Side-chain swaps in a minibinder against UPF0102 protein F960_02398

The target is F960_02398, a UPF0102 family protein from Acinetobacter. Its site centres on a strand near the C-terminus, flanked by a helix and several loops. Structures and outcomes alike are computed rather than measured, with each effect resting on a structure prediction model's score for the interface.

The target sequence, possibly one domain of the protein, is: MTKKLGDWGEEKAVNVLKQGGYQVLAQNYFSRYGEIDIIALYEQSLLFIEVKTRSKTGYGSANEVISKSKQSKIIKTALCFLENNPQYSDFACQFDVICIDFYQDVAKKVQQDMSKLIYDLEWVENAFTLDQELFTL

The starting minibinder has 91 residues: DKLSELERKLREKLRELRREGEPKEFRVRIGDVEIFVIAEPGDETVVIKLQFSLDGVPFESIKLFINDEVDNDRIVERVKRVVERVLEEAQ

Co-folded model of the target and the binder:
């Protein structure tokens, strides 16, 4: 269920990006530090995107704040991507979050058919920024 | 109450969007924050774009993609919650 829901959420995020004219460069990009769910390109900007799926039931859906530790891992992974792809070294970089909120009560009525889930998507641009702390130990 | 102008304008623009199928936009000010709102049709969605500015300088940009089967009252409530969150964080 959880992995299947995460894959579904990434699919929805990719669709939104493509419809908006964004080029998806990578999905699930791994480094020794961590991973980035989606890397996308728009004009001269690279977007490093974390995708989250959340339940909007009355059972206390969690609002996840990306911890400083997780932010650090994402930033380090983005730097690895830039090292491996120097053609983008002069591009602006931004770190976005896409949240997909689904309604679990509707999902129970539809019974495991993910194509019929009612959901909303919230895209927060520049959810966090490259911090000077990475360059000063 | 502080969001009443936002709510009224958004309801009006959503009705126009459903009827006409064309992008609609408006601006509101809440305290020192100006909010530029665009409502437009998407792929089986209603798309709400929000840009928040202080003194003419944008500081937050959020896009909501909401299933087009969701009625306008629920869209308005979702937008109000996002705006409330952003305004609280800007303090």
């Amino acid at each position: 269920m959880t992995k299947k829901l995460g894959d579904w959420g990434e699919e929805k995020a990719v669709n939104v990006l493509k419809q908006g004219g964004y080029q998806v460069l990578a999905q699930n990009y791994f480094s020794r530090y961590g991973e980035i769910d989606i890397i996308a390109l728009y004009e001269q900007s690279l977007l490093f995107i974390e995708v989250k799926t959340r339940s909007k039931t009355g059972y206390g859906s969690a609002n996840e704040v990306i911890s400083k530790s997780k932010q650090s891992k994402i930033i380090k992974t983005a730097l690895c991507f830039l090292e491996n792809n120097p053609q983008y070294s002069d591009f602006a970089c931004q770190f976005d979050v896409i949240c997909i909120d689904f309604y679990q009560d509707v999902a129970k009525k539809v019974q495991q058919d993910m194509s019929k889930l009612i959901y909303d998507l919230e895209w927060v641009e520049n959810a966090f920024t490259l911090d000077q702390e990475l360059f000063t130990l | 109450d502080k969001l009443s102008e936002l709510e009224r304008k958004l309801r009006e623009k959503l009705r126009e969007l459903r009827r006409e199928g064309e992008p609609k936009e408006f601006r509101v000010r809440i305290g020192d924050v100006e909010i530029f709102v665009i409502a437009e049709p998407g792929d089986e969605t209603v798309v709400i774009k929000l840009q928040f500015s202080l003194d003419g300088v944008p500081f937050e940009s959020i896009k909501l993609f909401i299933n087009d089967e969701v009625d306008n009252d629920r869209i308005v409530e979702r937008v109000k919650r996002v705006v409330e969150r952003v305004l609280e964080e800007a303090q």

The binder's fourth strand pairs with the target strand, with backbone hydrogen bonds from binder Ser61, Lys63 and Phe65 to target Glu125, Trp123 and Leu121, respectively. The binder's second helix adds salt bridges, including those from Arg78 to target Asp101 and Asp120. Every swap is made in the binder, and each variant is built on and compared with the current lead, initially the starting design.

F65E, in the fourth strand, is predicted to weaken binding greatly. Binder Phe65 rests against target Val16, Leu121 and Trp123, whereas the glutamate variant cannot be placed reliably. A charge is probably costly to bury in this hydrophobic patch.

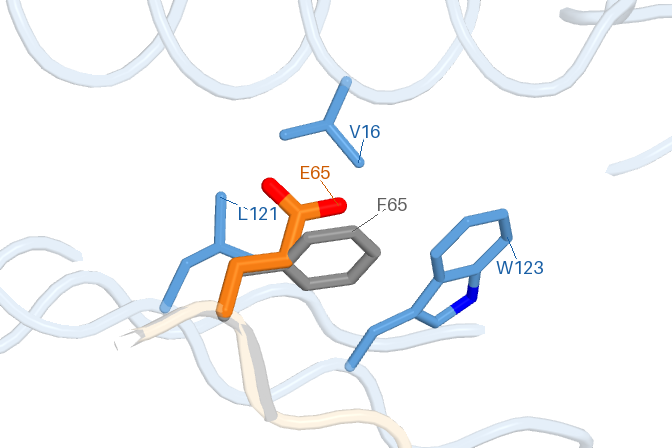
F65E laid onto the earlier design's pose, with the old side chain gray, the new one orange and target Val16, Leu121 and Trp123 blue. Throughout, dashed lines are the polar contacts of just the one model drawn; the text follows the consensus of the predictions, so the two can differ.

With R85M, in the second helix, computed binding goes up, and the variant becomes the current lead. The arginine forms a salt bridge with target Glu122, while methionine makes no lasting contact, so the contacts do not explain the gain.

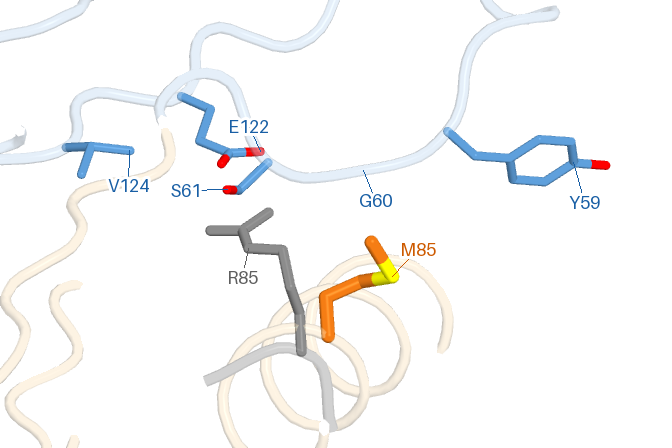
R85M beside target Tyr59, Gly60, Ser61, Glu122 and Val124.

The I62Y variant is far inferior by the score. Binder Ile62, on the pairing strand, lies against target Val124, and tyrosine leaves the binding mode uncertain. The ring may be too bulky for this space.

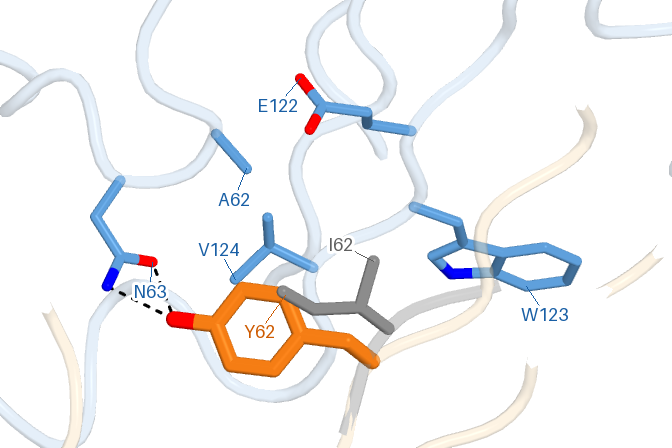
I62Y with target Ala62, Asn63, Glu122, Trp123 and Val124.

K63Y is predicted to diminish binding sharply. Tyrosine keeps the backbone bond and packing with target Trp123, but trades lysine's salt bridge to target Glu125 for a hydrogen bond and packing. These neutral contacts seem a poor substitute for the charge pair.

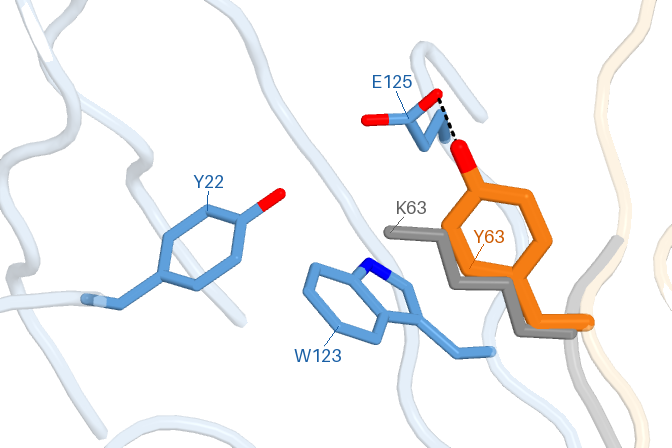
K63Y near target Tyr22, Trp123 and Glu125.

The N67W variant is predicted to bind much more weakly. In the current lead, Asn67 only grazes target Tyr119, and tryptophan yields no dependable model of the complex. This end of the binder strand may lack room for an indole.

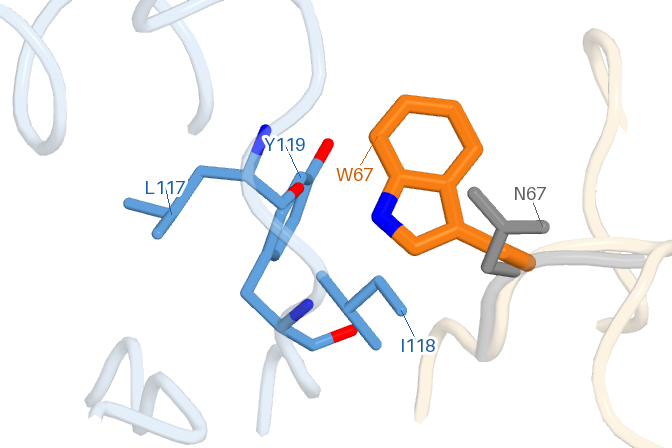
N67W laid onto the earlier design's pose, by target Leu117, Ile118 and Tyr119.

When K63D and F65A are combined, computed binding goes down steeply. The binder has no settled placement. Aspartate could repel target Glu125, which lysine attracts, and alanine removes the ring covering target Val16, Leu121 and Trp123, but the two effects cannot be separated.

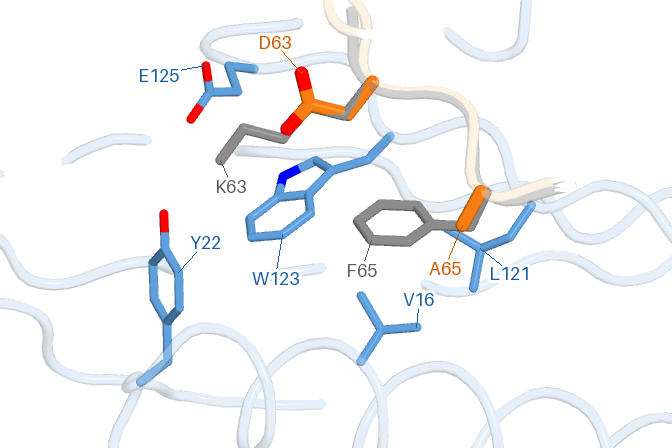
K63D and F65A laid onto the earlier design's pose, with target Val16, Tyr22, Leu121, Trp123 and Glu125.

E60M, also in the fourth strand, is predicted to weaken binding greatly. The glutamate only brushes target Val124, and methionine is similarly remote from target Glu125. Such faint contacts leave the loss unexplained.

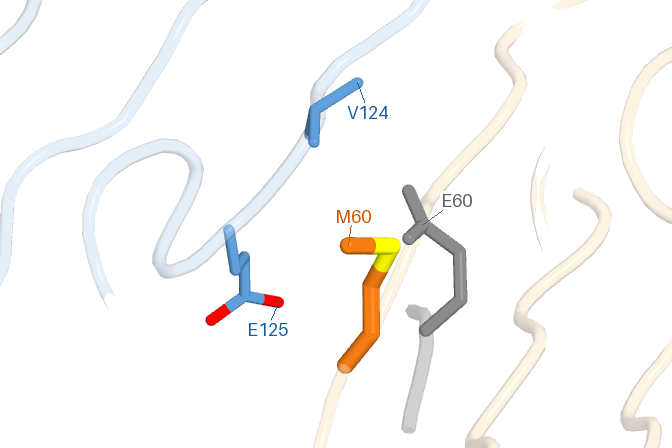
E60M beside target Val124 and Glu125.

Together, L64Y and V82N are far inferior by the score. Tyrosine lies against target Glu122 as leucine does. In the binder's second helix, Asn82 retains valine's marginal contact with that glutamate and also skims target Gly60 and Ser61, while binder Ser61 loses its packing against target Glu125. Either added bulk or added polarity might disturb how the binder's helix and strand fit together.

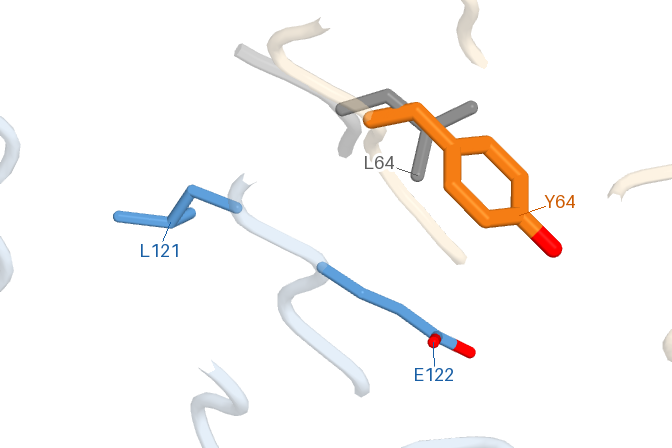
L64Y with target Leu121 and Glu122.

Together, D43F and E60R are predicted to boost binding, and both pass into the current lead. In a binder loop, Phe43 rests on target Gln19, replacing aspartate's hydrogen bond to it. Binder Arg60 lightly approaches target Val124, Glu125 and Asn126, where glutamate reaches only the first. Both the new packing and the charge reversal near an acidic residue could help, although neither swap is tested alone.

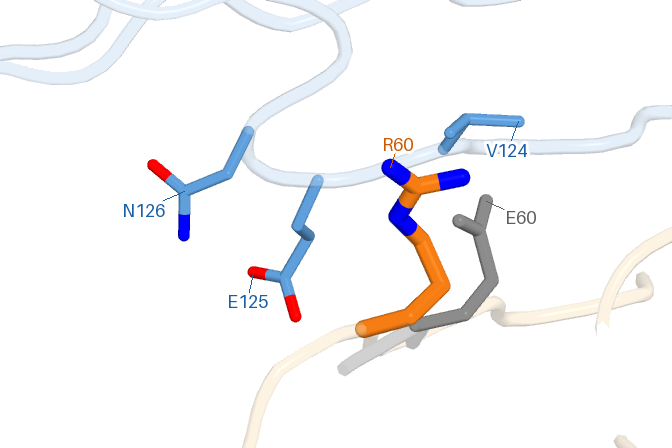
E60R with target Val124, Glu125 and Asn126.

With I62W, computed binding goes down a long way. Tryptophan preserves isoleucine's contact with target Val124 and adds packing and a hydrogen bond to target Glu122. As with tyrosine, a large ring appears to fit poorly, whatever contacts it adds.

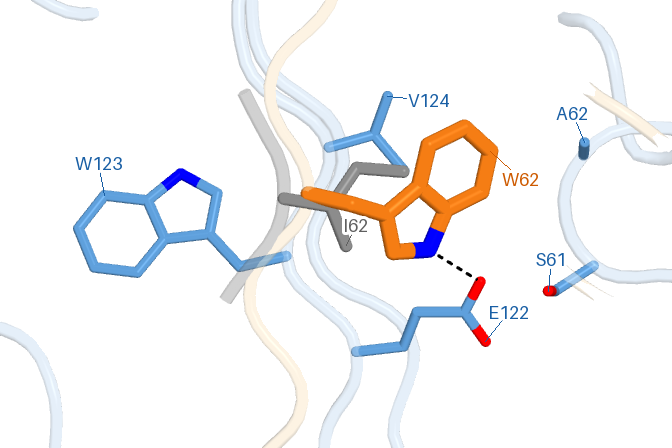
I62W among target Ser61, Ala62, Glu122, Trp123 and Val124.

The L64F variant is predicted to bind more weakly. Both side chains lie against target Glu122, but binder Phe65 loses its contact with target Trp123 as binder Asn67 gains one with target Ile118. The larger residue may shift the strand at its neighbour's expense.

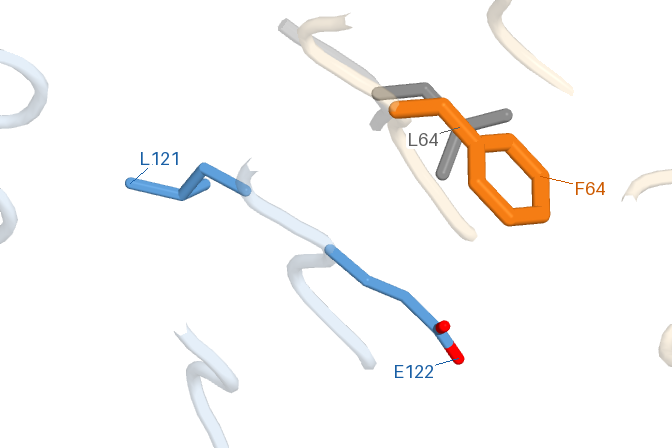
L64F beside target Leu121 and Glu122.

F65M is predicted to diminish binding greatly. Methionine retains the backbone bond to target Leu121 and packing against target Val16 and Leu121, but misses Trp123. Binder Ser61 also loses a hydrogen bond to target Glu125. Hydrophobicity alone seems insufficient, and spanning the patch probably takes the aromatic ring.

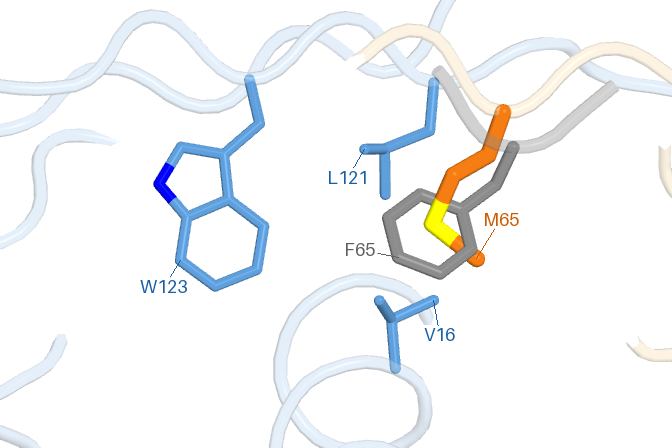
F65M with target Val16, Leu121 and Trp123.

F65E, repeated on the current lead, is again far inferior by the score. Without the ring against target Val16, Leu121 and Trp123, no reliable complex emerges, suggesting that the intervening swaps cannot compensate for a charge here.

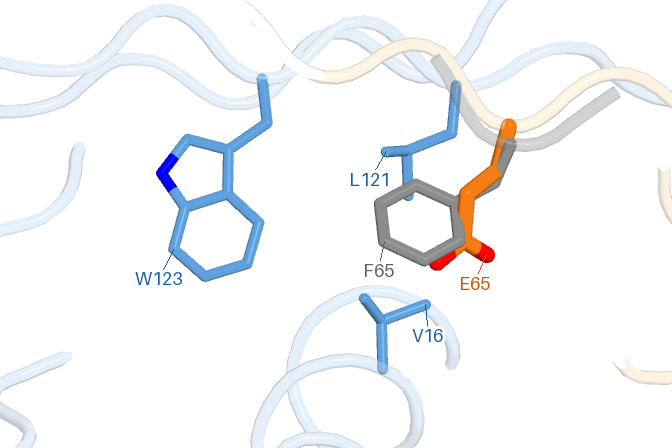
F65E near target Val16, Leu121 and Trp123.

R60I is predicted to weaken binding sharply. Isoleucine replaces arginine's glancing contacts with closer packing against target Val124, yet binder Ser61 loses a hydrogen bond to target Glu125. Since methionine also fares badly against glutamate, this position appears to prefer a charged side chain to a hydrophobic one.

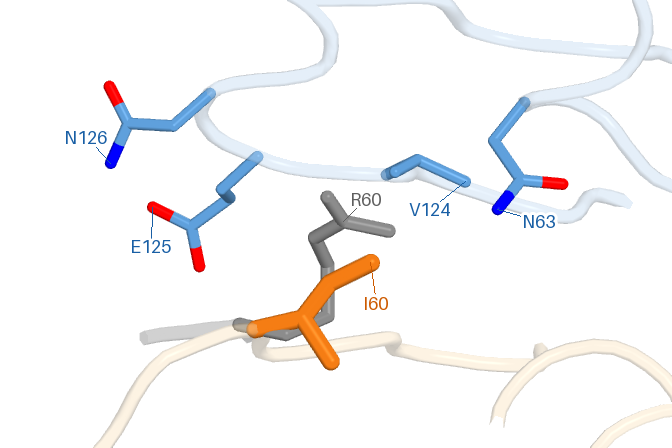
R60I among target Asn63, Val124, Glu125 and Asn126.

E22V leaves computed binding about the same and is not kept. Neither residue in this binder loop engages the target consistently, which probably accounts for the indifference.

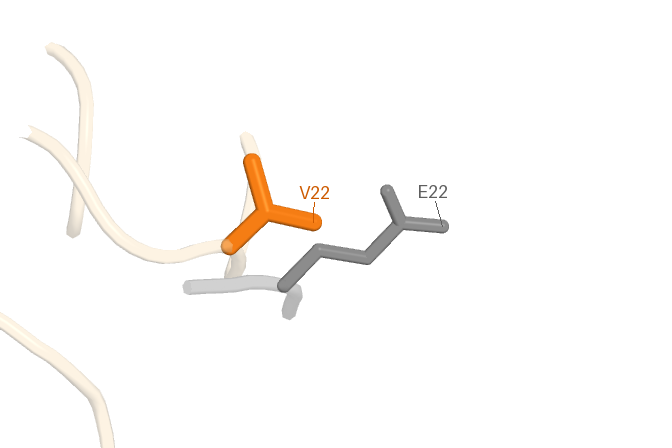
E22V, with no target residue close enough to draw.

The reversion M85R is predicted to strengthen binding and gives the new current lead. By this stage binder Met85 lies against target Asn63. Arginine keeps that contact and restores the salt bridge to target Glu122, while binder Arg78 is no longer near the like charge of target Arg54. Because the opposite swap is favoured earlier, the preference may depend on context, here the presence of binder Phe43 and Arg60.

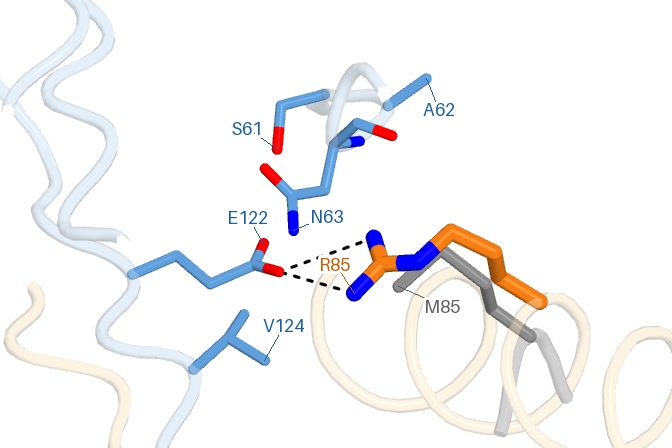
M85R beside target Ser61, Ala62, Asn63, Glu122 and Val124.

Q51K, in the third strand, is roughly equal by the score, so the current lead stands. Like glutamine, lysine finds no regular partner on the target.

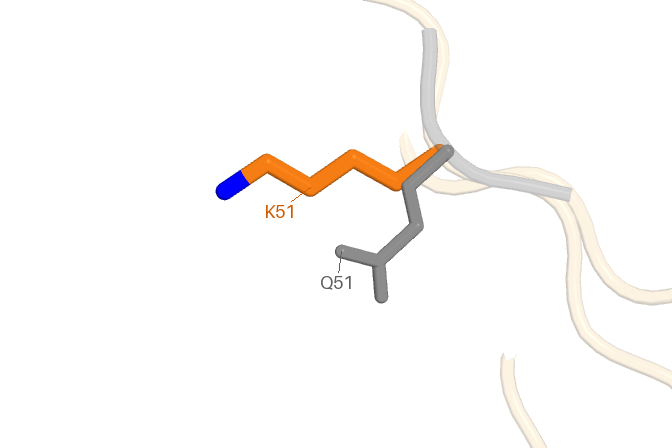
Q51K, with no target residue near enough to show.

With L54R, on the same strand, predicted binding is essentially unchanged, and the swap is dropped. Neither side chain holds a target contact. Binder Arg78 comes near target Arg54 again, without evident cost.

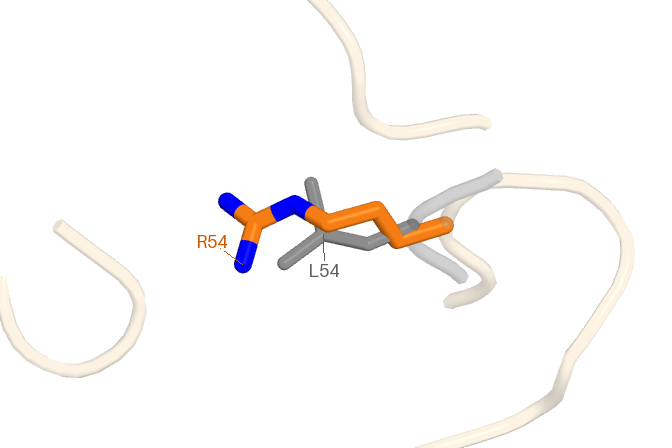
L54R, with no target residue within drawing range.

The best design is the lead produced by M85R, which differs from the start only by D43F and E60R and is predicted to bind much more tightly, in a confidently modelled complex. Its sequence is: DKLSELERKLREKLRELRREGEPKEFRVRIGDVEIFVIAEPGFETVVIKLQFSLDGVPFRSIKLFINDEVDNDRIVERVKRVVERVLEEAQ

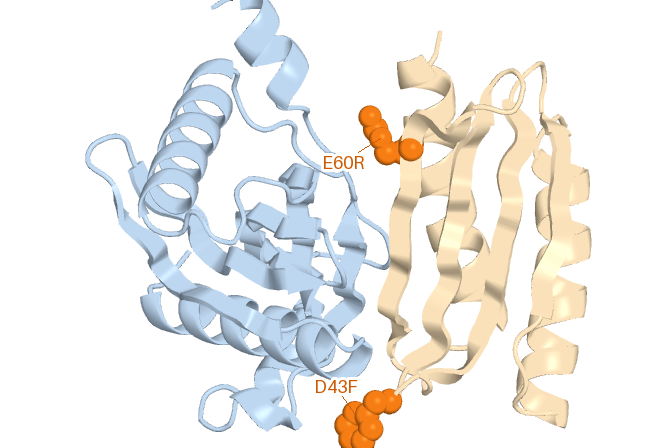
The whole final complex, with the target pale blue, the binder pale orange and the side chains from D43F and E60R as orange spheres.

The predictions favour a binder strand paired through Ser61, Lys63 and Phe65 with target Glu125, Trp123 and Leu121. Along it, they prefer phenylalanine at 65 to span target Val16, Leu121 and Trp123, aliphatic isoleucine and leucine at 62 and 64, and asparagine over tryptophan at 67. Lysine suits binder position 63, where it lies against target Trp123, pairing with target Glu125 in earlier designs and hydrogen bonding to target Tyr22 in the final one.

Around that strand, they favour binder Arg78 facing target Asp101, Asp120 and Glu122, the combination of binder Phe43 and Arg60, and, alongside that pair, binder Arg85. They disfavour aromatic rings at binder positions 62 to 64, hydrophobic residues at 60 and loss of the ring at 65, even where a swap adds contacts.